Target, a minor tail protein from Caudoviricetes (possibly a single domain of it): MNPDDEYTFAIRYEGQQEPDGEWTEMVALQPSLAVAQETFASMLPYFESLPNVRNAAIAYTPKINWQPWEG

Starting binder, a 124-residue nanobody: EVQLVESGGGLVQPGGSLRLSCAASGRTFSTNLMGWYRQAPGKGRELVAGIRSSVSPFGYADSVKGRFTISRDNAKNTLYLQMNSLRPEDTAVYYCAFLEFRPRRGEIDTKAYWGQGTLVTVSS

Folding the sequences together gives this model.
């Protein structure tokens, strides 16, 4: 089973613009699971070192199949 | 539960070569990536190159392309970095990392394991 046939993947994390401010969810769509994992690897030092970033993970949802409008 | 031990760092003249090794041991649960990261004095840690369990490299930093080669021996559970044409700006502590991706409800968690690092100094 190819997970890219079943799911759309994203990198999800929370960011904080100001110290003690609200945490905002950030979602970056990825073209595939493989690319999501590669991108996560490159972003990992930032996820671990920045105090204004937390809870990074790869999120997934059922694959989006856009349909034409049948008007 | 994954332990990583780097070796091969040292002092080398500009233009020289070094080969870093990282021996991995322990138990894993799912798919993984390995990578070399580096942290130069006064700088943040950055990905140098990654490699999949299928031995497919990815993510070479632009500054090392054509000079560094990442490789992996799955039978020995060992990661390598061949560094050629070394420059003073390659001076850094080099870290081996093992990234385990664990499916969980609604997302895929990443567990990163880090080695202690090996110092590479490129200087006359």
């Amino acid at each position: 089973m190819n997970p890219d046939d079943e799911y759309t993947f994203a990198i999800r994390y929370e960011g904080q613009q100001e110290p003690d401010g609200e945490w905002t969810e950030m979602v970056a769509l990825q073209p595939s699971l493989a690319v999501a994992q590669e991108t996560f690897a490159s972003m990992l030092p930032y996820f671990e070192s920045l105090p204004n970033v937390r809870n990074a993970a790869i999120a997934y949802t059922p694959k989006i199949n856009w349909q034409p409008w049948e008007g | 539960e994954v332990q990583l031990v780097e070796s091969g760092g040292g002092l080398v003249q500009p233009g020289g070569s070094l080969r870093l090794s990282c021996a991995a041991s322990g138990r894993t649960f799912s798919t993984n990536l390995m990578g070399w990261y580096r942290q130069a004095p006064g700088k943040g840690r950055e990905l140098v190159a990654g490699i999949r369990s299928s031995v497919s490299p990815f993510g070479y930093a632009d500054s090392v392309k054509g000079r560094f080669t990442i490789s992996r021996d799955n039978a020995k559970n060992t990661l390598y970095l061949q560094m050629n044409s070394l420059r003073p700006e390659d001076t850094a502590v080099y870290y081996c990392a093992f990234l385990e991706f664990r499916p969980r409800r609604g997302e895929i968690d990443t567990k990163a394991y880090w080695g202690q690092g090996t110092l590479v100094t490129v200087s006359s």

The site combines a helical stretch of the target, from Leu33 to Glu48, with strands carrying Arg12 and Ala57 to Tyr60. The binder's framework and CDR loops cover the helical part, and CDR3 also reaches the strands. Numbering is sequential along each chain and follows no antibody scheme. Every structure and change in binding here is a prediction, with nothing measured. Each design applies swaps to the reference, the best binder so far, initially the starting sequence.

The first design combines F58Y and T110S. Binder Phe58, in CDR2, rests on target Glu38 and Ala41, and Thr110, in CDR3, on target Phe40. The pair is predicted to bind worse. Both new residues keep those partners, though binder Arg52 loses its packing on target Glu38. Greater polarity may suit these packed positions poorly, but the swaps cannot be separated.

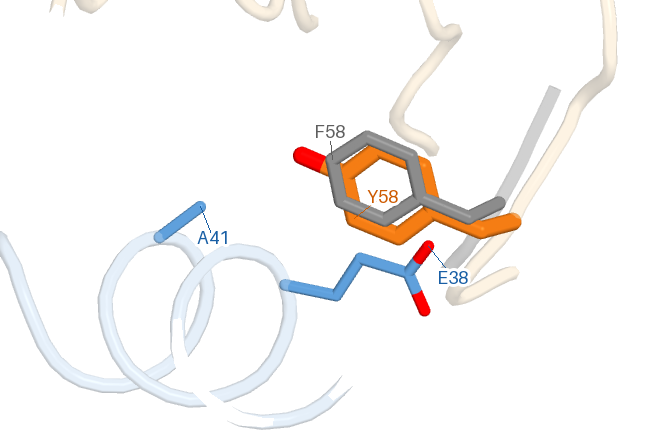
F58Y beside target Glu38 and Ala41, with the old side chain gray, the new one orange and target residues blue. In every panel, a dashed line is a polar contact in that particular model; the discussion ignores those that don't recur across predictions.

F101S and G106A both alter CDR3, where Phe101 lies against target Gln37 and Ile58, and Gly106 grazes target Ala59 and Tyr60. Together they are predicted to destabilize the complex. Ala106 gains a backbone hydrogen bond with Tyr60, but Ser101 has no lasting contact, and binder Arg52 loses its salt bridge to target Glu38. Removing a ring that spans helix and strand probably outweighs the gain.

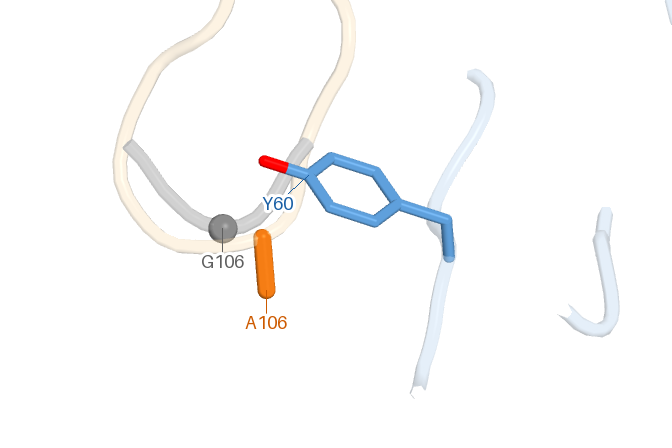
G106A beside target Tyr60.

R104P and I108V change the part of CDR3 along the strand. The Arg104 backbone hydrogen-bonds to target Tyr60, while Ile108 packs against target Ile58 and Tyr60 and pairs backbones with Ile58. This design is predicted to bind worse. Pro104 makes no steady contact, and Val108 keeps the packing without the backbone bond. Neighboring contacts also rearrange, suggesting that the loop sits less well on the strand.

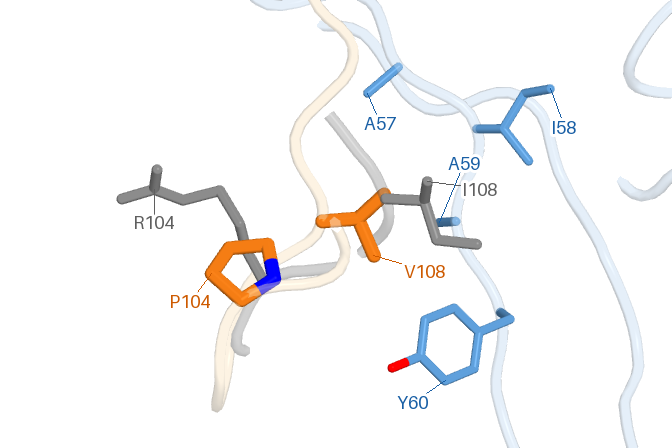
I108V and R104P along target Ala57 to Tyr60, with the old binder laid onto the new pose.

T110V replaces the hydroxyl of binder Thr110, which sits against target Phe40, with a methyl group. It is predicted to stabilize the complex and becomes the reference. Val110 stays on Phe40, and packing appears between binder Tyr37 and target Ala41 and between binder Glu107 and target Ala59. A nonpolar side chain of the same shape probably suits the aromatic ring better.

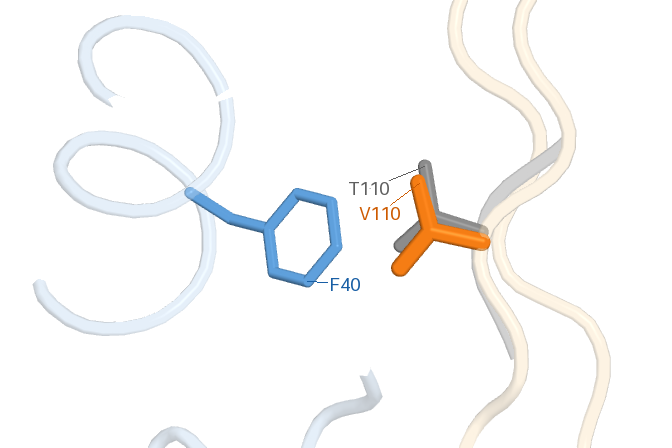
T110V beside target Phe40.

Next come L33V in CDR1 and F101Y. Binder Leu33 touches target Gln37, and Phe101 touches both Gln37 and target Ile58. The result is predicted to bind worse. Val33 falls out of contact, while Tyr101 keeps both partners. The added hydroxyl may be awkward to accommodate, though the contacts do not settle the cause.

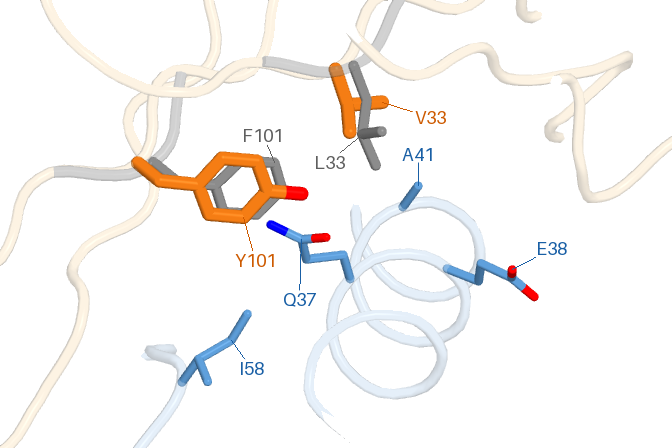
F101Y and L33V with target Gln37, Glu38, Ala41 and Ile58.

D109E lengthens an acidic CDR3 residue that only brushes target Ala57. Predicted binding is about the same, and the reference stands. Glu109 finds no steady partner, so this side chain probably contributes little.

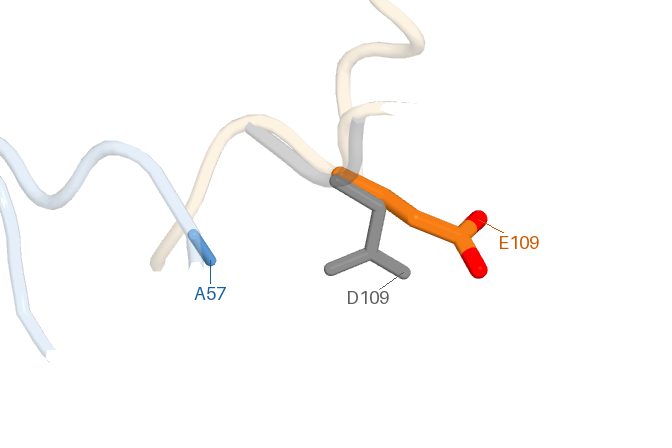
D109E near target Ala57.

R104K exchanges one positive side chain for another at a binder position with no stable contact in the current reference. The swap is predicted to leave binding essentially unchanged and is not kept. Lys104 just reaches target Tyr60, consistent with a peripheral side chain.

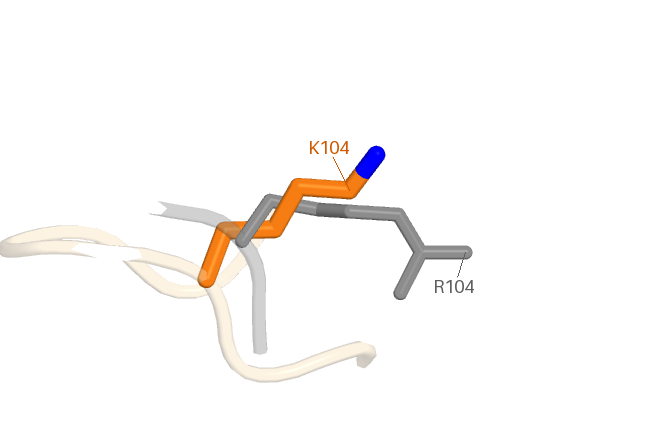
R104K, with no target residue close enough to draw.

F58Y and F101S change the binder's Phe58, on target Glu38 and Ala41, and Phe101, on target Gln37 and Ile58. This combination is predicted to bind far worse. Tyr58 retains its contacts, whereas Ser101 only skims Gln37. The missing ring at 101 is the likelier cause, although the new hydroxyl at 58 may add to the cost.

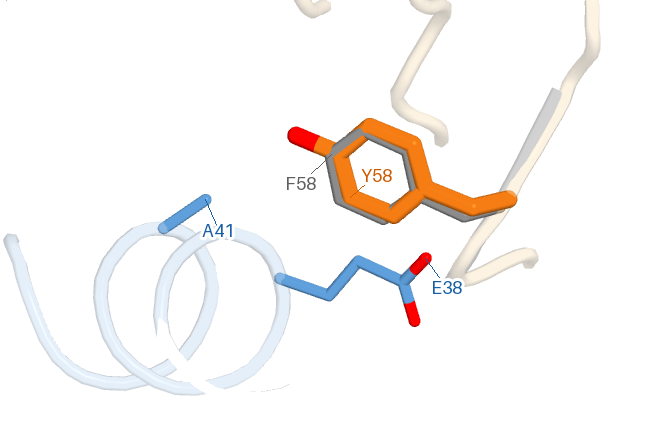
F58Y against target Glu38 and Ala41.

In the design with F101H and D109L, histidine replaces the binder ring lying on target Gln37 and Ile58, and leucine replaces the aspartate grazing target Ala57. The swaps are predicted to destabilize the complex greatly. His101 meets its partners only lightly, and Leu109 remains marginal. A smaller, more polar ring probably fills the space at 101 poorly, though Leu109 could share the blame.

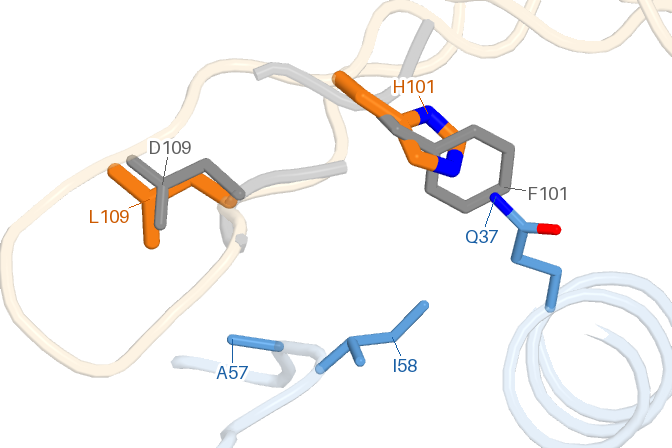
F101H and D109L with target Gln37, Ala57 and Ile58.

R52H and S54D lie in CDR2, where Arg52 packs against target Glu38 and forms a salt bridge with it, and Ser54 has no regular partner. The design is predicted to bind better and becomes the reference, keeping Val110. His52 hydrogen-bonds to Glu38 and packs against both it and target Ala34, while Asp54 stays out of contact. Binder Leu33 now reaches target Ala41, and binder Arg104 regains its backbone bond to target Tyr60. A compact ring may fit the helix better than a long, flexible arginine, but neither swap is tested alone.

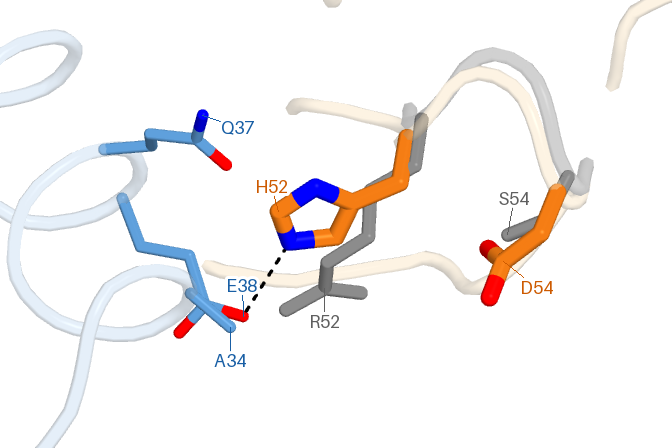
R52H and S54D with target Ala34, Gln37 and Glu38.

D109E returns on this new reference, where binder Asp109 still lies at the edge of target Ala57. No appreciable change in binding is predicted, and the swap is dropped. Glu109 again has no lasting contact, so its extra length seems to offer nothing.

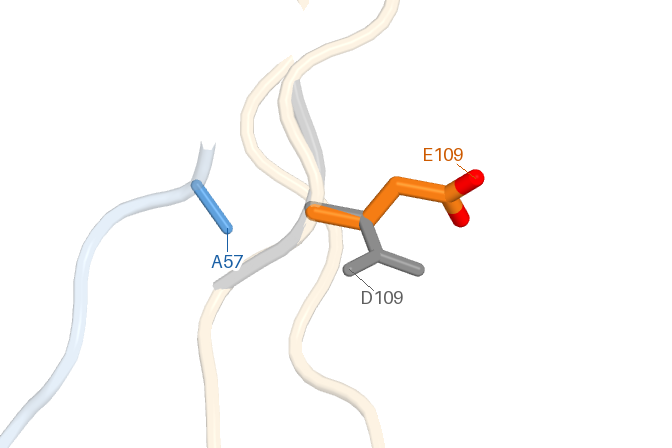
D109E beside target Ala57.

L33A trims the binder leucine that rests on target Gln37 and Ala41. It is predicted to bind about as well as the reference, which stays in place. Ala33 loses both contacts, suggesting that they are dispensable. That shifts suspicion in the earlier L33V and F101Y design toward the tyrosine.

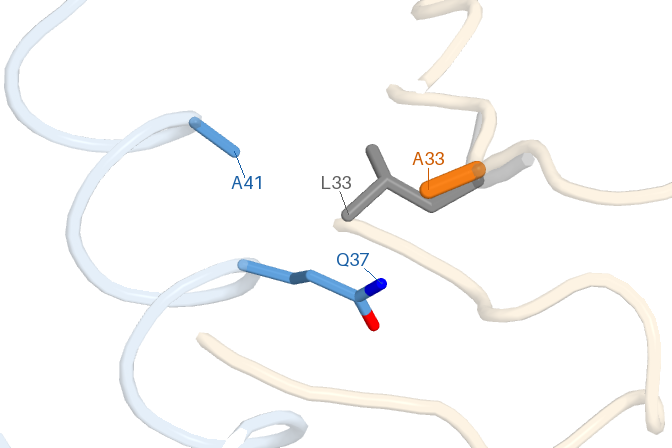
L33A with target Gln37 and Ala41.

T31D accompanies R104K. Binder Thr31, in CDR1, lightly touches target Gln37, and the Arg104 backbone bonds to target Tyr60. The pair is predicted to bind far worse. The model finds no reliable placement for the binder, so new contacts cannot be read. Since R104K alone is neutral on the previous reference, the negative charge at 31 is the main suspect, perhaps because target Glu38 is in the vicinity.

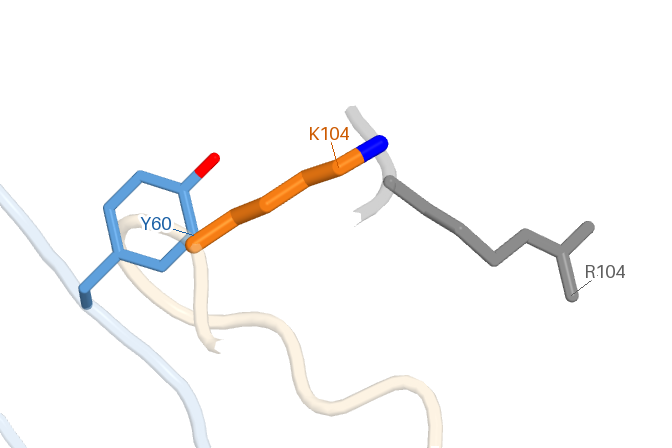
R104K near target Tyr60, with the variant laid onto the reference pose.

V55G and R104K change binder Val55, a CDR2 residue without a steady partner, and Arg104, with its backbone bond to target Tyr60. Predicted binding holds level, and neither swap is carried forward. Gly55 remains out of contact and Lys104 preserves the bond, as expected for an interaction made by the main chain.

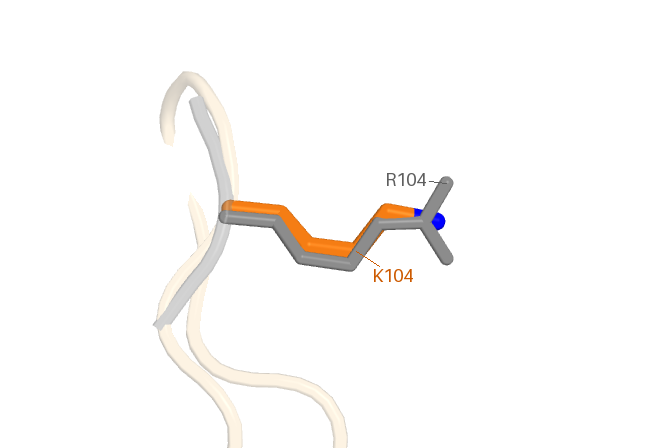
R104K, with no target residue near enough to be shown.

R104K is then paired with V110P. In the reference, binder Arg104 bonds to target Tyr60 and Val110 sits on target Phe40. These swaps are predicted to destabilize the complex severely, and no trustworthy bound structure emerges. With lysine tolerated at 104, proline is the probable cause: it removes a backbone NH and restricts the shapes CDR3 can take.

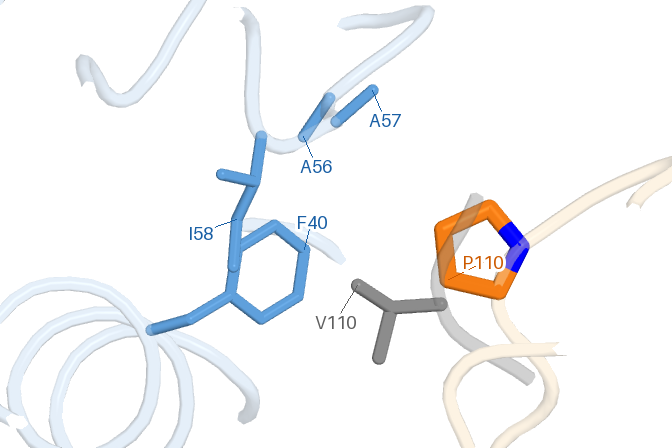
V110P with target Phe40, Ala56, Ala57 and Ile58, with the variant laid onto the reference pose.

F29S and E107Y replace binder Phe29, which has no steady contact, and Glu107, which forms a salt bridge with target Arg12 and rests on target Ala57. The design is predicted to bind much as before and is not adopted. Ser29 stays out of contact, Tyr107 skims target Ala57 to Tyr60, and the backbone of binder Gly106 gains a hydrogen bond to Tyr60. The salt bridge may be worth little, or the new contacts may offset its loss.

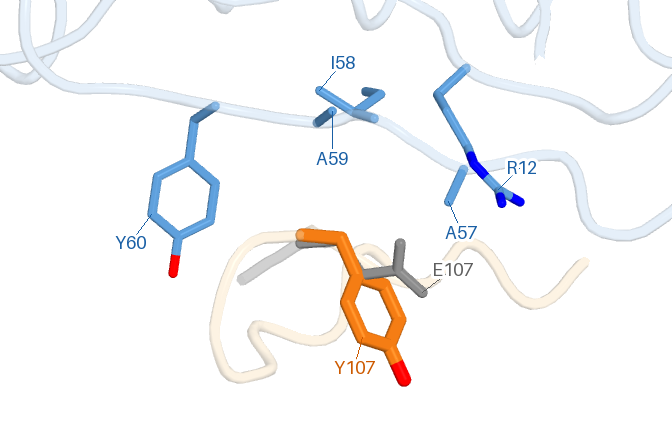
E107Y with target Arg12 and Ala57 to Tyr60.

F58M puts a flexible chain in place of the binder ring on target Glu38 and Ala41. This single swap is predicted to bind far worse. There is no dependable pose to inspect, but hydrophobicity alone appears insufficient. A flat, rigid ring may be needed to cover the helix around the small Ala41.

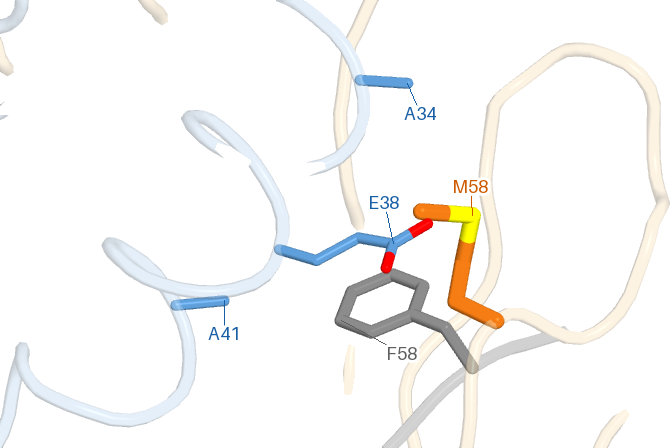
F58M with target Ala34, Glu38 and Ala41, with the variant laid onto the reference pose.

L33F enlarges the binder residue lying against target Gln37 and Ala41. It is predicted to destabilize the complex strongly. Phe33 keeps Ala41 and loses Gln37. Because alanine gives up both at no apparent cost, crowding by the bulky ring is a likelier explanation than the lost contact.

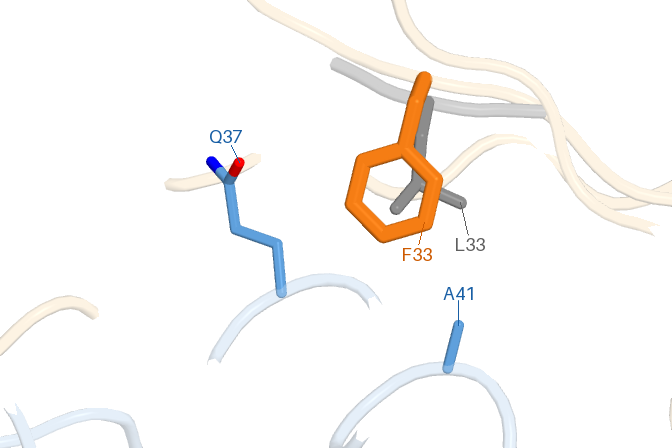
L33F with target Gln37 and Ala41.

The best design overall carries R52H, S54D and T110V, has a confidently modelled interface, and is predicted to bind better than the start: EVQLVESGGGLVQPGGSLRLSCAASGRTFSTNLMGWYRQAPGKGRELVAGIHSDVSPFGYADSVKGRFTISRDNAKNTLYLQMNSLRPEDTAVYYCAFLEFRPRRGEIDVKAYWGQGTLVTVSS

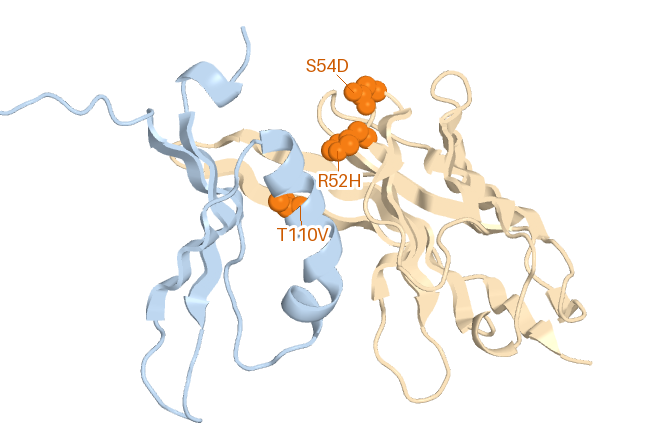
The whole final complex, with the target pale blue, the binder pale orange and the side chains changed from the start as orange spheres.

Against this target, the predictions favor well-fitted nonpolar packing on the helix, with CDR3 lying along the neighboring strand. On the binder, that means phenylalanine at 58 over target Glu38 and Ala41, and valine at 110 against target Phe40. Phenylalanine also appears preferred at 101, between target Gln37 and Ile58, although every replacement comes with another swap. Binder His52, facing target Ala34 and Glu38, is favored together with Asp54, and Ile108 supplies backbone pairing with target Ile58. Binder Tyr37, Arg45, Leu47, Leu99, Ala112 and Trp114 cover the target from Ala41 to Glu48, but their preferences are untested.

The predictions allow some freedom at the margins, including alanine at binder position 33, lysine at 104, glutamate at 109 and, alongside Ser29, tyrosine at 107. They argue against a bulky ring at 33 and methionine at 58. On the weaker evidence of paired swaps, they also disfavor smaller or more polar residues at 101, aspartate at 31, and proline at 104 or 110.